# A nanobody against a Methanosarcina thermophila acetyltransferase

The target was a GNAT family acetyltransferase from Methanosarcina thermophila, possibly one domain of it. All structures and binding outcomes here were computed, not measured.

Target sequence: MDSPKSFVRVAYNQSKNIIIGVAVSSIISEYPWSKKYGVIADIVVDSNFRRMGVGKKLVEDAENLLKTNFVKDIFIEINNDNTISKSFFSKLSYRIISVTACKRID

Starting nanobody: QVQLQESGGGLVQAGGSLRLSCAASGSSSAFFLMGWYRQAPGKQRELVAHSIRNHGSIYADSVKGRFTISRDNAKNTVYLQMNSLKPEDTAVYYCNALERLRGGSGRHYWGQGTQVTVSS

The two are predicted to dock like this:
Amino acid sequence: MDSPKSFVRVAYNQSKNIIIGVAVSSIISEYPWSKKYGVIADIVVDSNFRRMGVGKKLVEDAENLLKTNFVKDIFIEINNDNTISKSFFSKLSYRIISVTACKRID
Amino acid sequence: QVQLQESGGGLVQAGGSLRLSCAASGSSSAFFLMGWYRQAPGKQRELVAHSIRNHGSIYADSVKGRFTISRDNAKNTVYLQMNSLKPEDTAVYYCNALERLRGGSGRHYWGQGTQVTVSS
Repeated sequence: MDSPKSFVRVAYNQSKNIIIGVAVSSIISEYPWSKKYGVIADIVVDSNFRRMGVGKKLVEDAENLLKTNFVKDIFIEINNDNTISKSFFSKLSYRIISVTACKRID
Repeated sequence: QVQLQESGGGLVQAGGSLRLSCAASGSSSAFFLMGWYRQAPGKQRELVAHSIRNHGSIYADSVKGRFTISRDNAKNTVYLQMNSLKPEDTAVYYCNALERLRGGSGRHYWGQGTQVTVSS
């Protein structure tokens, strides 16, 4: 039974004593012989603390953690209409490598 | 409008147990974080525990092994099982939820608090 390794990292604001950001990432290795890769599953930043670099620091922390676990490829899924996230990750050197399309049948 | 309602607080003897509940209403989305902070008189508010949707939980060191957070996503409700209670656990316990907004933003909501008093 596979046990994917997951990391939850938080940004804590000490003056307000509150979590202001969270990043969730995982290492995926389907088989013992397969190359493992990373996924940044979620990044959330408190809206009152935006534009202070919290999101960038959370991503960089997640990347460093994945790097120390010998992960070279990091993936994230972004909804096509989420232009803010697309711009944010593009500035962090992420590039689009695939798209997923769907059709609802009534 | 999002509303958080705590319940389950009260007076208990040291070594006893309490179970807190916090139900969220007024939002159709599941919250990314749901959990608890506490504040004792004259002290700063501190994190107690957070449940991170589908990704586990975070605990303050002072409560690890004694408190357990759990979550019912269908009911938008979080629970805090508090065992082996000590007088220093006496505080107002506040429910907190972080709603995910579009674009990776989040918004915090707070409950009104429930008093927990642990007598020696």

Numbering runs sequentially along each chain, not by an antibody scheme. Target residues are marked as such; all others are the nanobody's.

The starting design lay across the target's strands. Phe32 and Leu33 of CDR1 covered target Val22, CDR2 reached target Val8, Ile19 and Val24, and framework Tyr37 and Trp110 rested against target Ile18. In CDR3, Arg100 formed a salt bridge with target Asp42, while Gly104 and Gly106 hydrogen-bonded to the backbone of target Val45. Each variant was built on and compared with the template, the best design up to that point.

## The strand face and neighboring helix

Ile52Val + Gly104Leu was computed to be favorable and became the template. Leu104 kept its backbone bond to target Val45 and added a side chain against Phe88 in a target helix. Val52 only grazed target Val8, and His50 left target Ile19. The new nonpolar contact plausibly outweighed these losses.

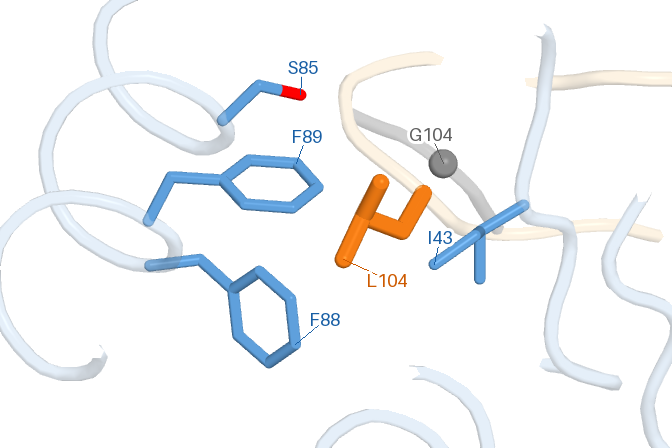
Gly104Leu beside target Ile43, Ser85, Phe88 and Phe89, with the old side chain gray, the new one orange and target residues blue. Dashes in these pictures mark polar contacts in a single prediction; the text counts only contacts that most of the models share.

With Phe32Ile + Leu33Glu, computed binding went down. Ile32 retained the contacts with target Val22, Asp42 and Val44, but Glu33 largely lost hold of target Val22. A carboxylate probably suited this nonpolar patch poorly.

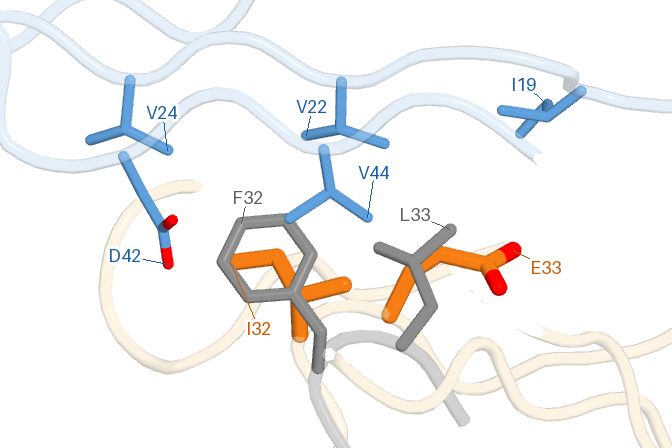
Phe32Ile + Leu33Glu near target Ile19, Val22, Asp42 and Val44.

Arg102Gly + Leu104Tyr + Gly106Asn was computed to be strongly unfavorable, and the complex could not be reliably modelled. Arg102 had lacked a lasting contact, whereas positions 104 and 106 had both bonded to the target backbone. Larger side chains may have disturbed that pairing.

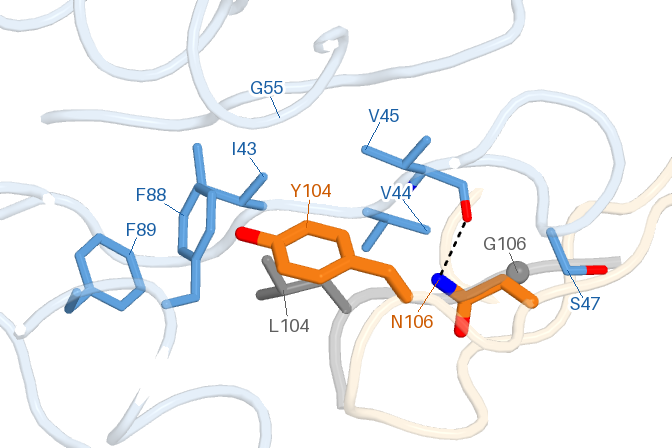
Gly106Asn + Leu104Tyr near target Val44, Val45, Ser47 and Phe88.

Computed binding fell sharply for Val52Asp + Leu98Arg + Leu104Val, again without a dependable pose. Charges replaced nonpolar residues near target Val8 and Val44, and the side chain touching target Phe88 was shortened. Any of these could have been responsible.

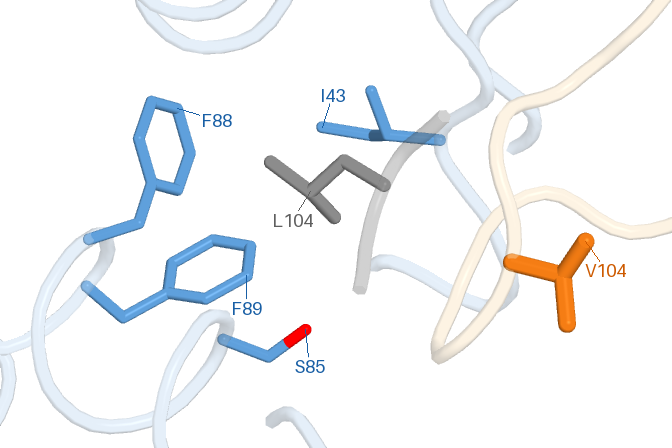
Leu104Val near target Ile43, Ser85 and Phe88, with the variant laid onto the earlier design's pose.

Phe32Leu + His55Tyr raised computed binding and was carried forward. Leu32 touched the same three target residues as the phenylalanine had, while Tyr55 extended the contact with target Val24 to target Ala41. Leu33 also gained target Ile19, and the Gly103 backbone bonded to target Ser85. Fuller coverage of the strands may explain the gain.

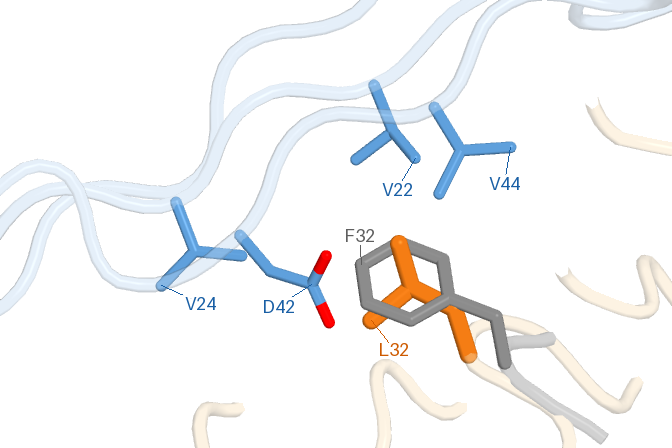
Phe32Leu among target Val22, Val24, Asp42 and Val44.

## CDR2 and CDR3 at the edges of the site

Asn96Arg + Ser105Arg was computed to be unfavorable. Previously unengaged, position 96 gained a salt bridge to target Asp46 and contacts with target Ile18 and Ile19, but His108 lost its hold on those last two. Arg105 lay against target Arg50, which the serine had only brushed, so charge repulsion may have contributed.

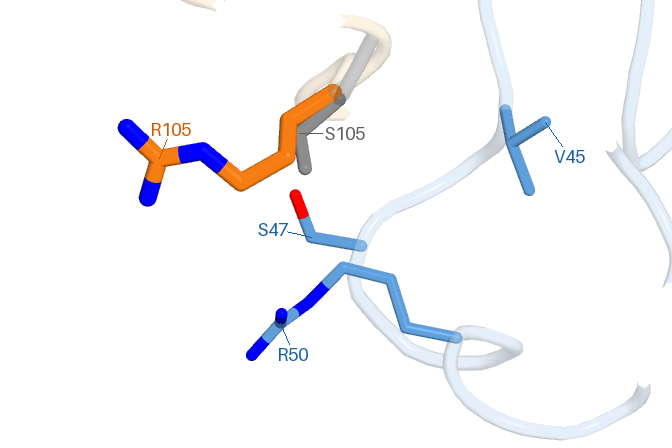
Ser105Arg near target Val45, Ser47 and Arg50.

For Val52Arg + Ile58Leu, computed binding dropped steeply and no trustworthy pose emerged. Val52 had by then settled against target Val8, whereas Ile58 was peripheral. A long, charged side chain at this nonpolar spot seems the likelier cause.

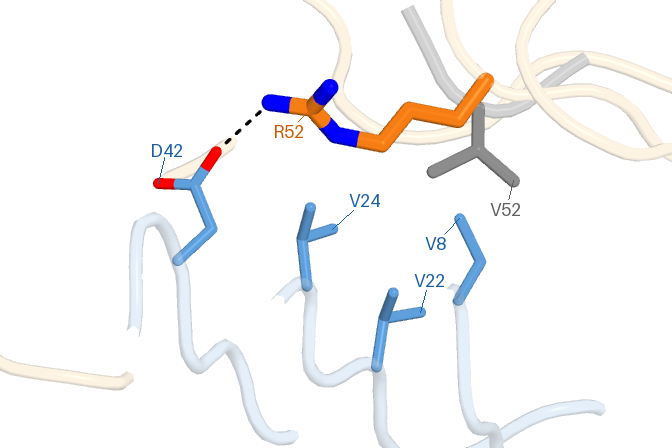
Val52Arg near target Val8, Val22, Val24 and Asp42.

Tyr55Phe + Ser105Arg lowered computed binding. Phe55 preserved the contacts with target Val24 and Ala41, but Arg105 again sat close to the like charge of target Arg50. Arg100 also lost a hydrogen bond to the backbone of target Ile43. Repulsion would fit both Arg105 variants, though a role for the missing hydroxyl could not be excluded.

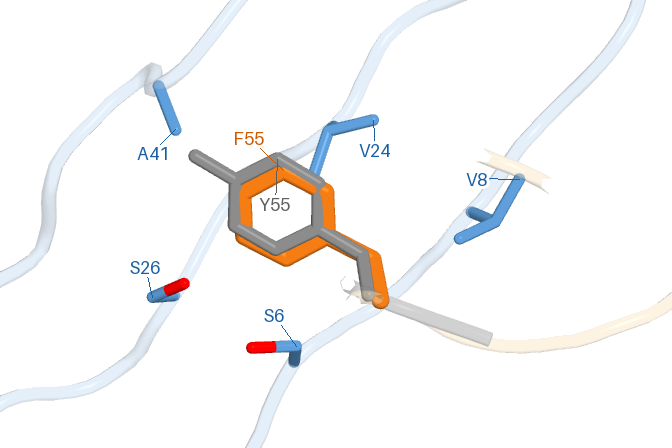
Tyr55Phe near target Ser6, Val8, Val24 and Ala41.

Tyr55Leu + Gly103His + Leu104Tyr was computed to be highly unfavorable. His103 exchanged the bond to target Ser85 for contacts with target Asn82 and Ile84, and Tyr104 reached target Ile43 and Val45 as well as Phe88. Leu55, however, lost target Ala41 and only skimmed target Val24. The added CDR3 contacts apparently did not compensate.

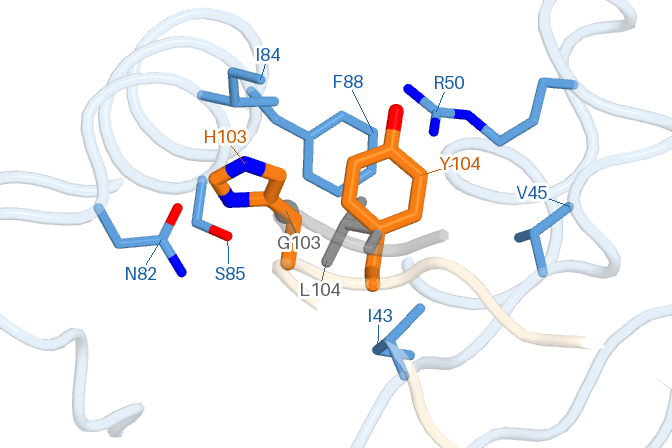
Leu104Tyr + Gly103His near target Ile43, Val45, Asn82, Ile84 and Phe88.

Computed binding also went far down with Tyr55Leu + Leu104Arg. Leu55 touched target Val8 and Val24 but missed Ala41. Arg104 kept the backbone bond while placing a charge beside target Ile43 and Phe88, probably a poor match. Leu32 and Arg53 both lost target Asp42, and Leu98 lost target Val44.

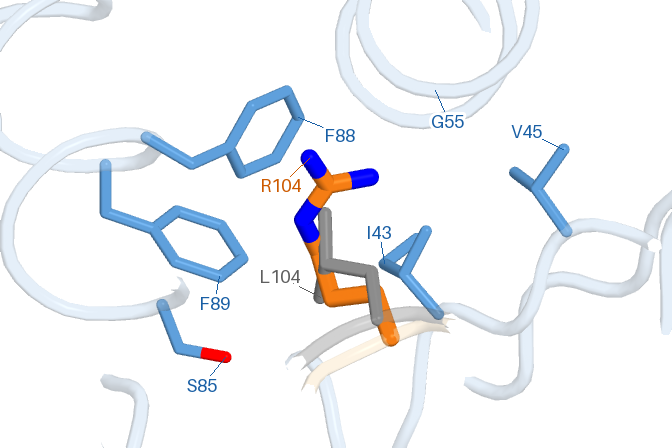
Leu104Arg near target Ile43, Val45, Phe88 and Phe89.

Tyr55His + Leu98Ser brought a large fall in computed binding, with no reliable placement of the nanobody. Both replacements were smaller and more polar, which presumably thinned the cover over target Val24, Ala41 and Val44.

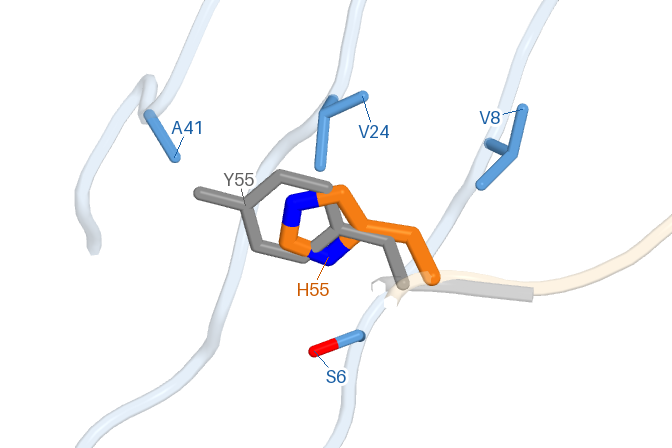
Tyr55His near target Ser6, Val8, Val24 and Ala41.

Arg53Lys + Tyr55His + Gly103Arg was computed to be very unfavorable. Lys53 dropped the salt bridge to target Asp42, and His55 kept target Val24 but not Ala41. Arg103 reached target Ile43 and Ile76 and bonded to the backbone of target Ala41 and Glu77. The backbone bond of Leu104 moved from target Val45 to Ile43, suggesting a displaced loop.

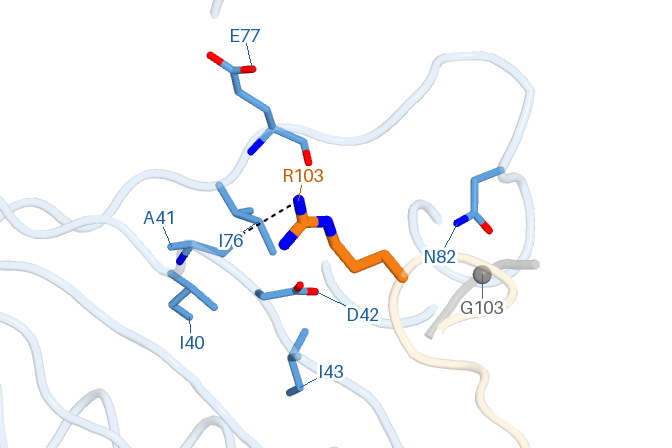
Gly103Arg near target Ala41, Ile43, Ile76 and Glu77, with the old binder laid onto the new pose.

Ile58Trp + Leu101Asp left computed binding essentially unchanged, and the template stayed. Ile58 had only grazed target Val8, Val10 and Ile19, and neither new residue held a persistent contact. Small gains and losses elsewhere may have cancelled.

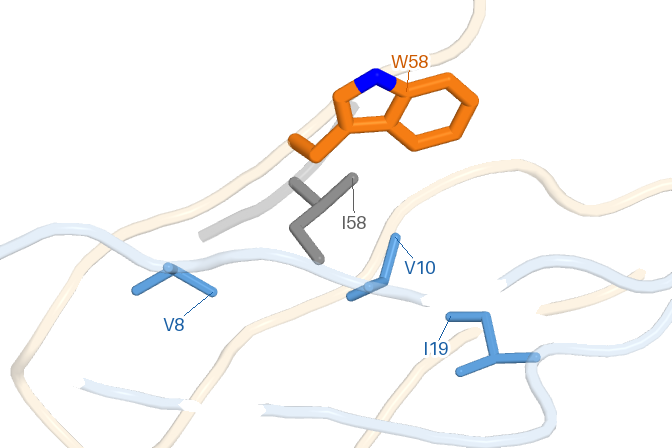
Ile58Trp near target Val8, Val10 and Ile19.

## Around target Asp42 and Val44

Leu32Pro + Asn96Leu was computed to be unfavorable. Leu96 gained target Ile18, but Pro32 kept only target Val44, giving up Val22 and Asp42. Leu33 also slipped off target Val22, so proline may have reshaped CDR1 as well as covering less surface.

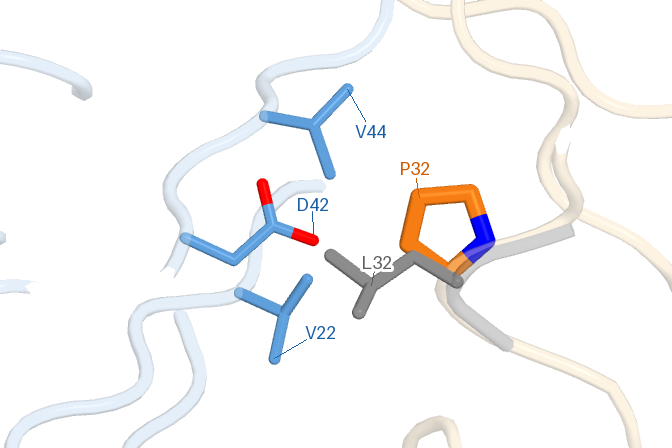
Leu32Pro near target Val22, Asp42 and Val44.

Computed binding went up with Ala30Tyr + Arg100Lys + Gly106Ala, which became the template. Tyr30 lay against target Asp42 and hydrogen-bonded to it, where alanine had made no lasting contact. Lys100 kept the salt bridge to that aspartate, though not the bond to target Ile43. Ala106 retained its backbone bonds and added a methyl group against target Val44, from which Leu98 withdrew. The three contributions could not be separated.

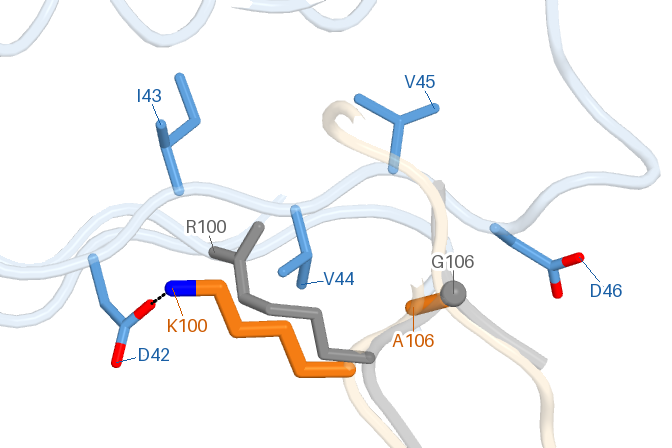
Gly106Ala + Arg100Lys along target Asp42, Ile43, Val44, Val45 and Asp46.

Tyr55Phe + Leu98Arg sent computed binding sharply down. Phe55 again kept target Val24 and Ala41. Where leucine had brushed target Val22 and Val44, Arg98 formed a salt bridge with target Asp46 and took over the contacts of His108 with target Ile18 and Ile19. As with Arg96, displacing His108 may have cost more than the salt bridge returned.

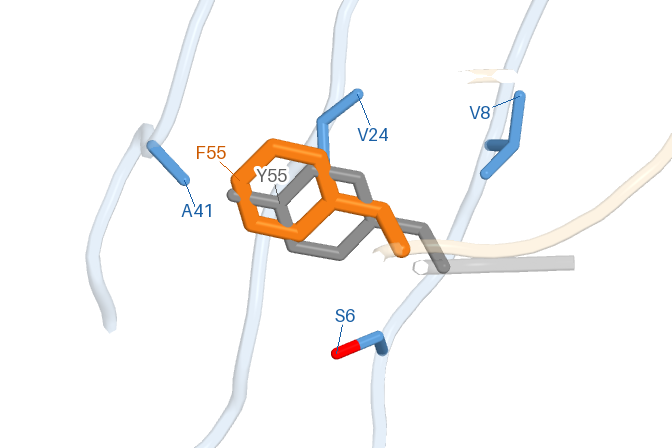
Tyr55Phe beside target Ser6, Val8, Val24 and Ala41.

## The complete interface

The best design combined Ala30Tyr + Phe32Leu + Ile52Val + His55Tyr + Arg100Lys + Gly104Leu + Gly106Ala. Its computed binding was far above that of the start, and its interface was modelled with confidence.

Final nanobody: QVQLQESGGGLVQAGGSLRLSCAASGSSSYFLLMGWYRQAPGKQRELVAHSVRNYGSIYADSVKGRFTISRDNAKNTVYLQMNSLKPEDTAVYYCNALEKLRGLSARHYWGQGTQVTVSS

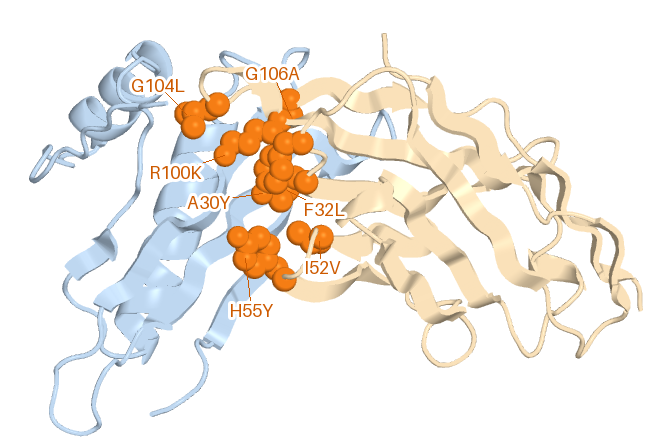
The whole final complex, with the target pale blue, the nanobody pale orange and side chains that differ from the start as orange spheres.

The predictions favored nonpolar cover over the target's strands: leucines at 32 and 33 over target Val22, valine at 52 by target Val8, and tyrosine at 55 across target Val24 and Ala41. Tyr37, His108 and Trp110 enclosed target Ile18, while Tyr30 and Lys100 supplied a hydrogen bond and a positive charge for target Asp42. In CDR3, the predictions favored backbone pairing with target Val45 and Ser47, with leucine at 104 against target Phe88 and a small alanine at 106.

They disfavored variants with charges at 33, 52, 98 or 104, proline at 32, bulk at 103, arginine at 105 beside target Arg50, or arginines that displaced His108. Every variant that removed Tyr55 also lost computed binding. Since replacements always came in groups, these preferences remain inferences.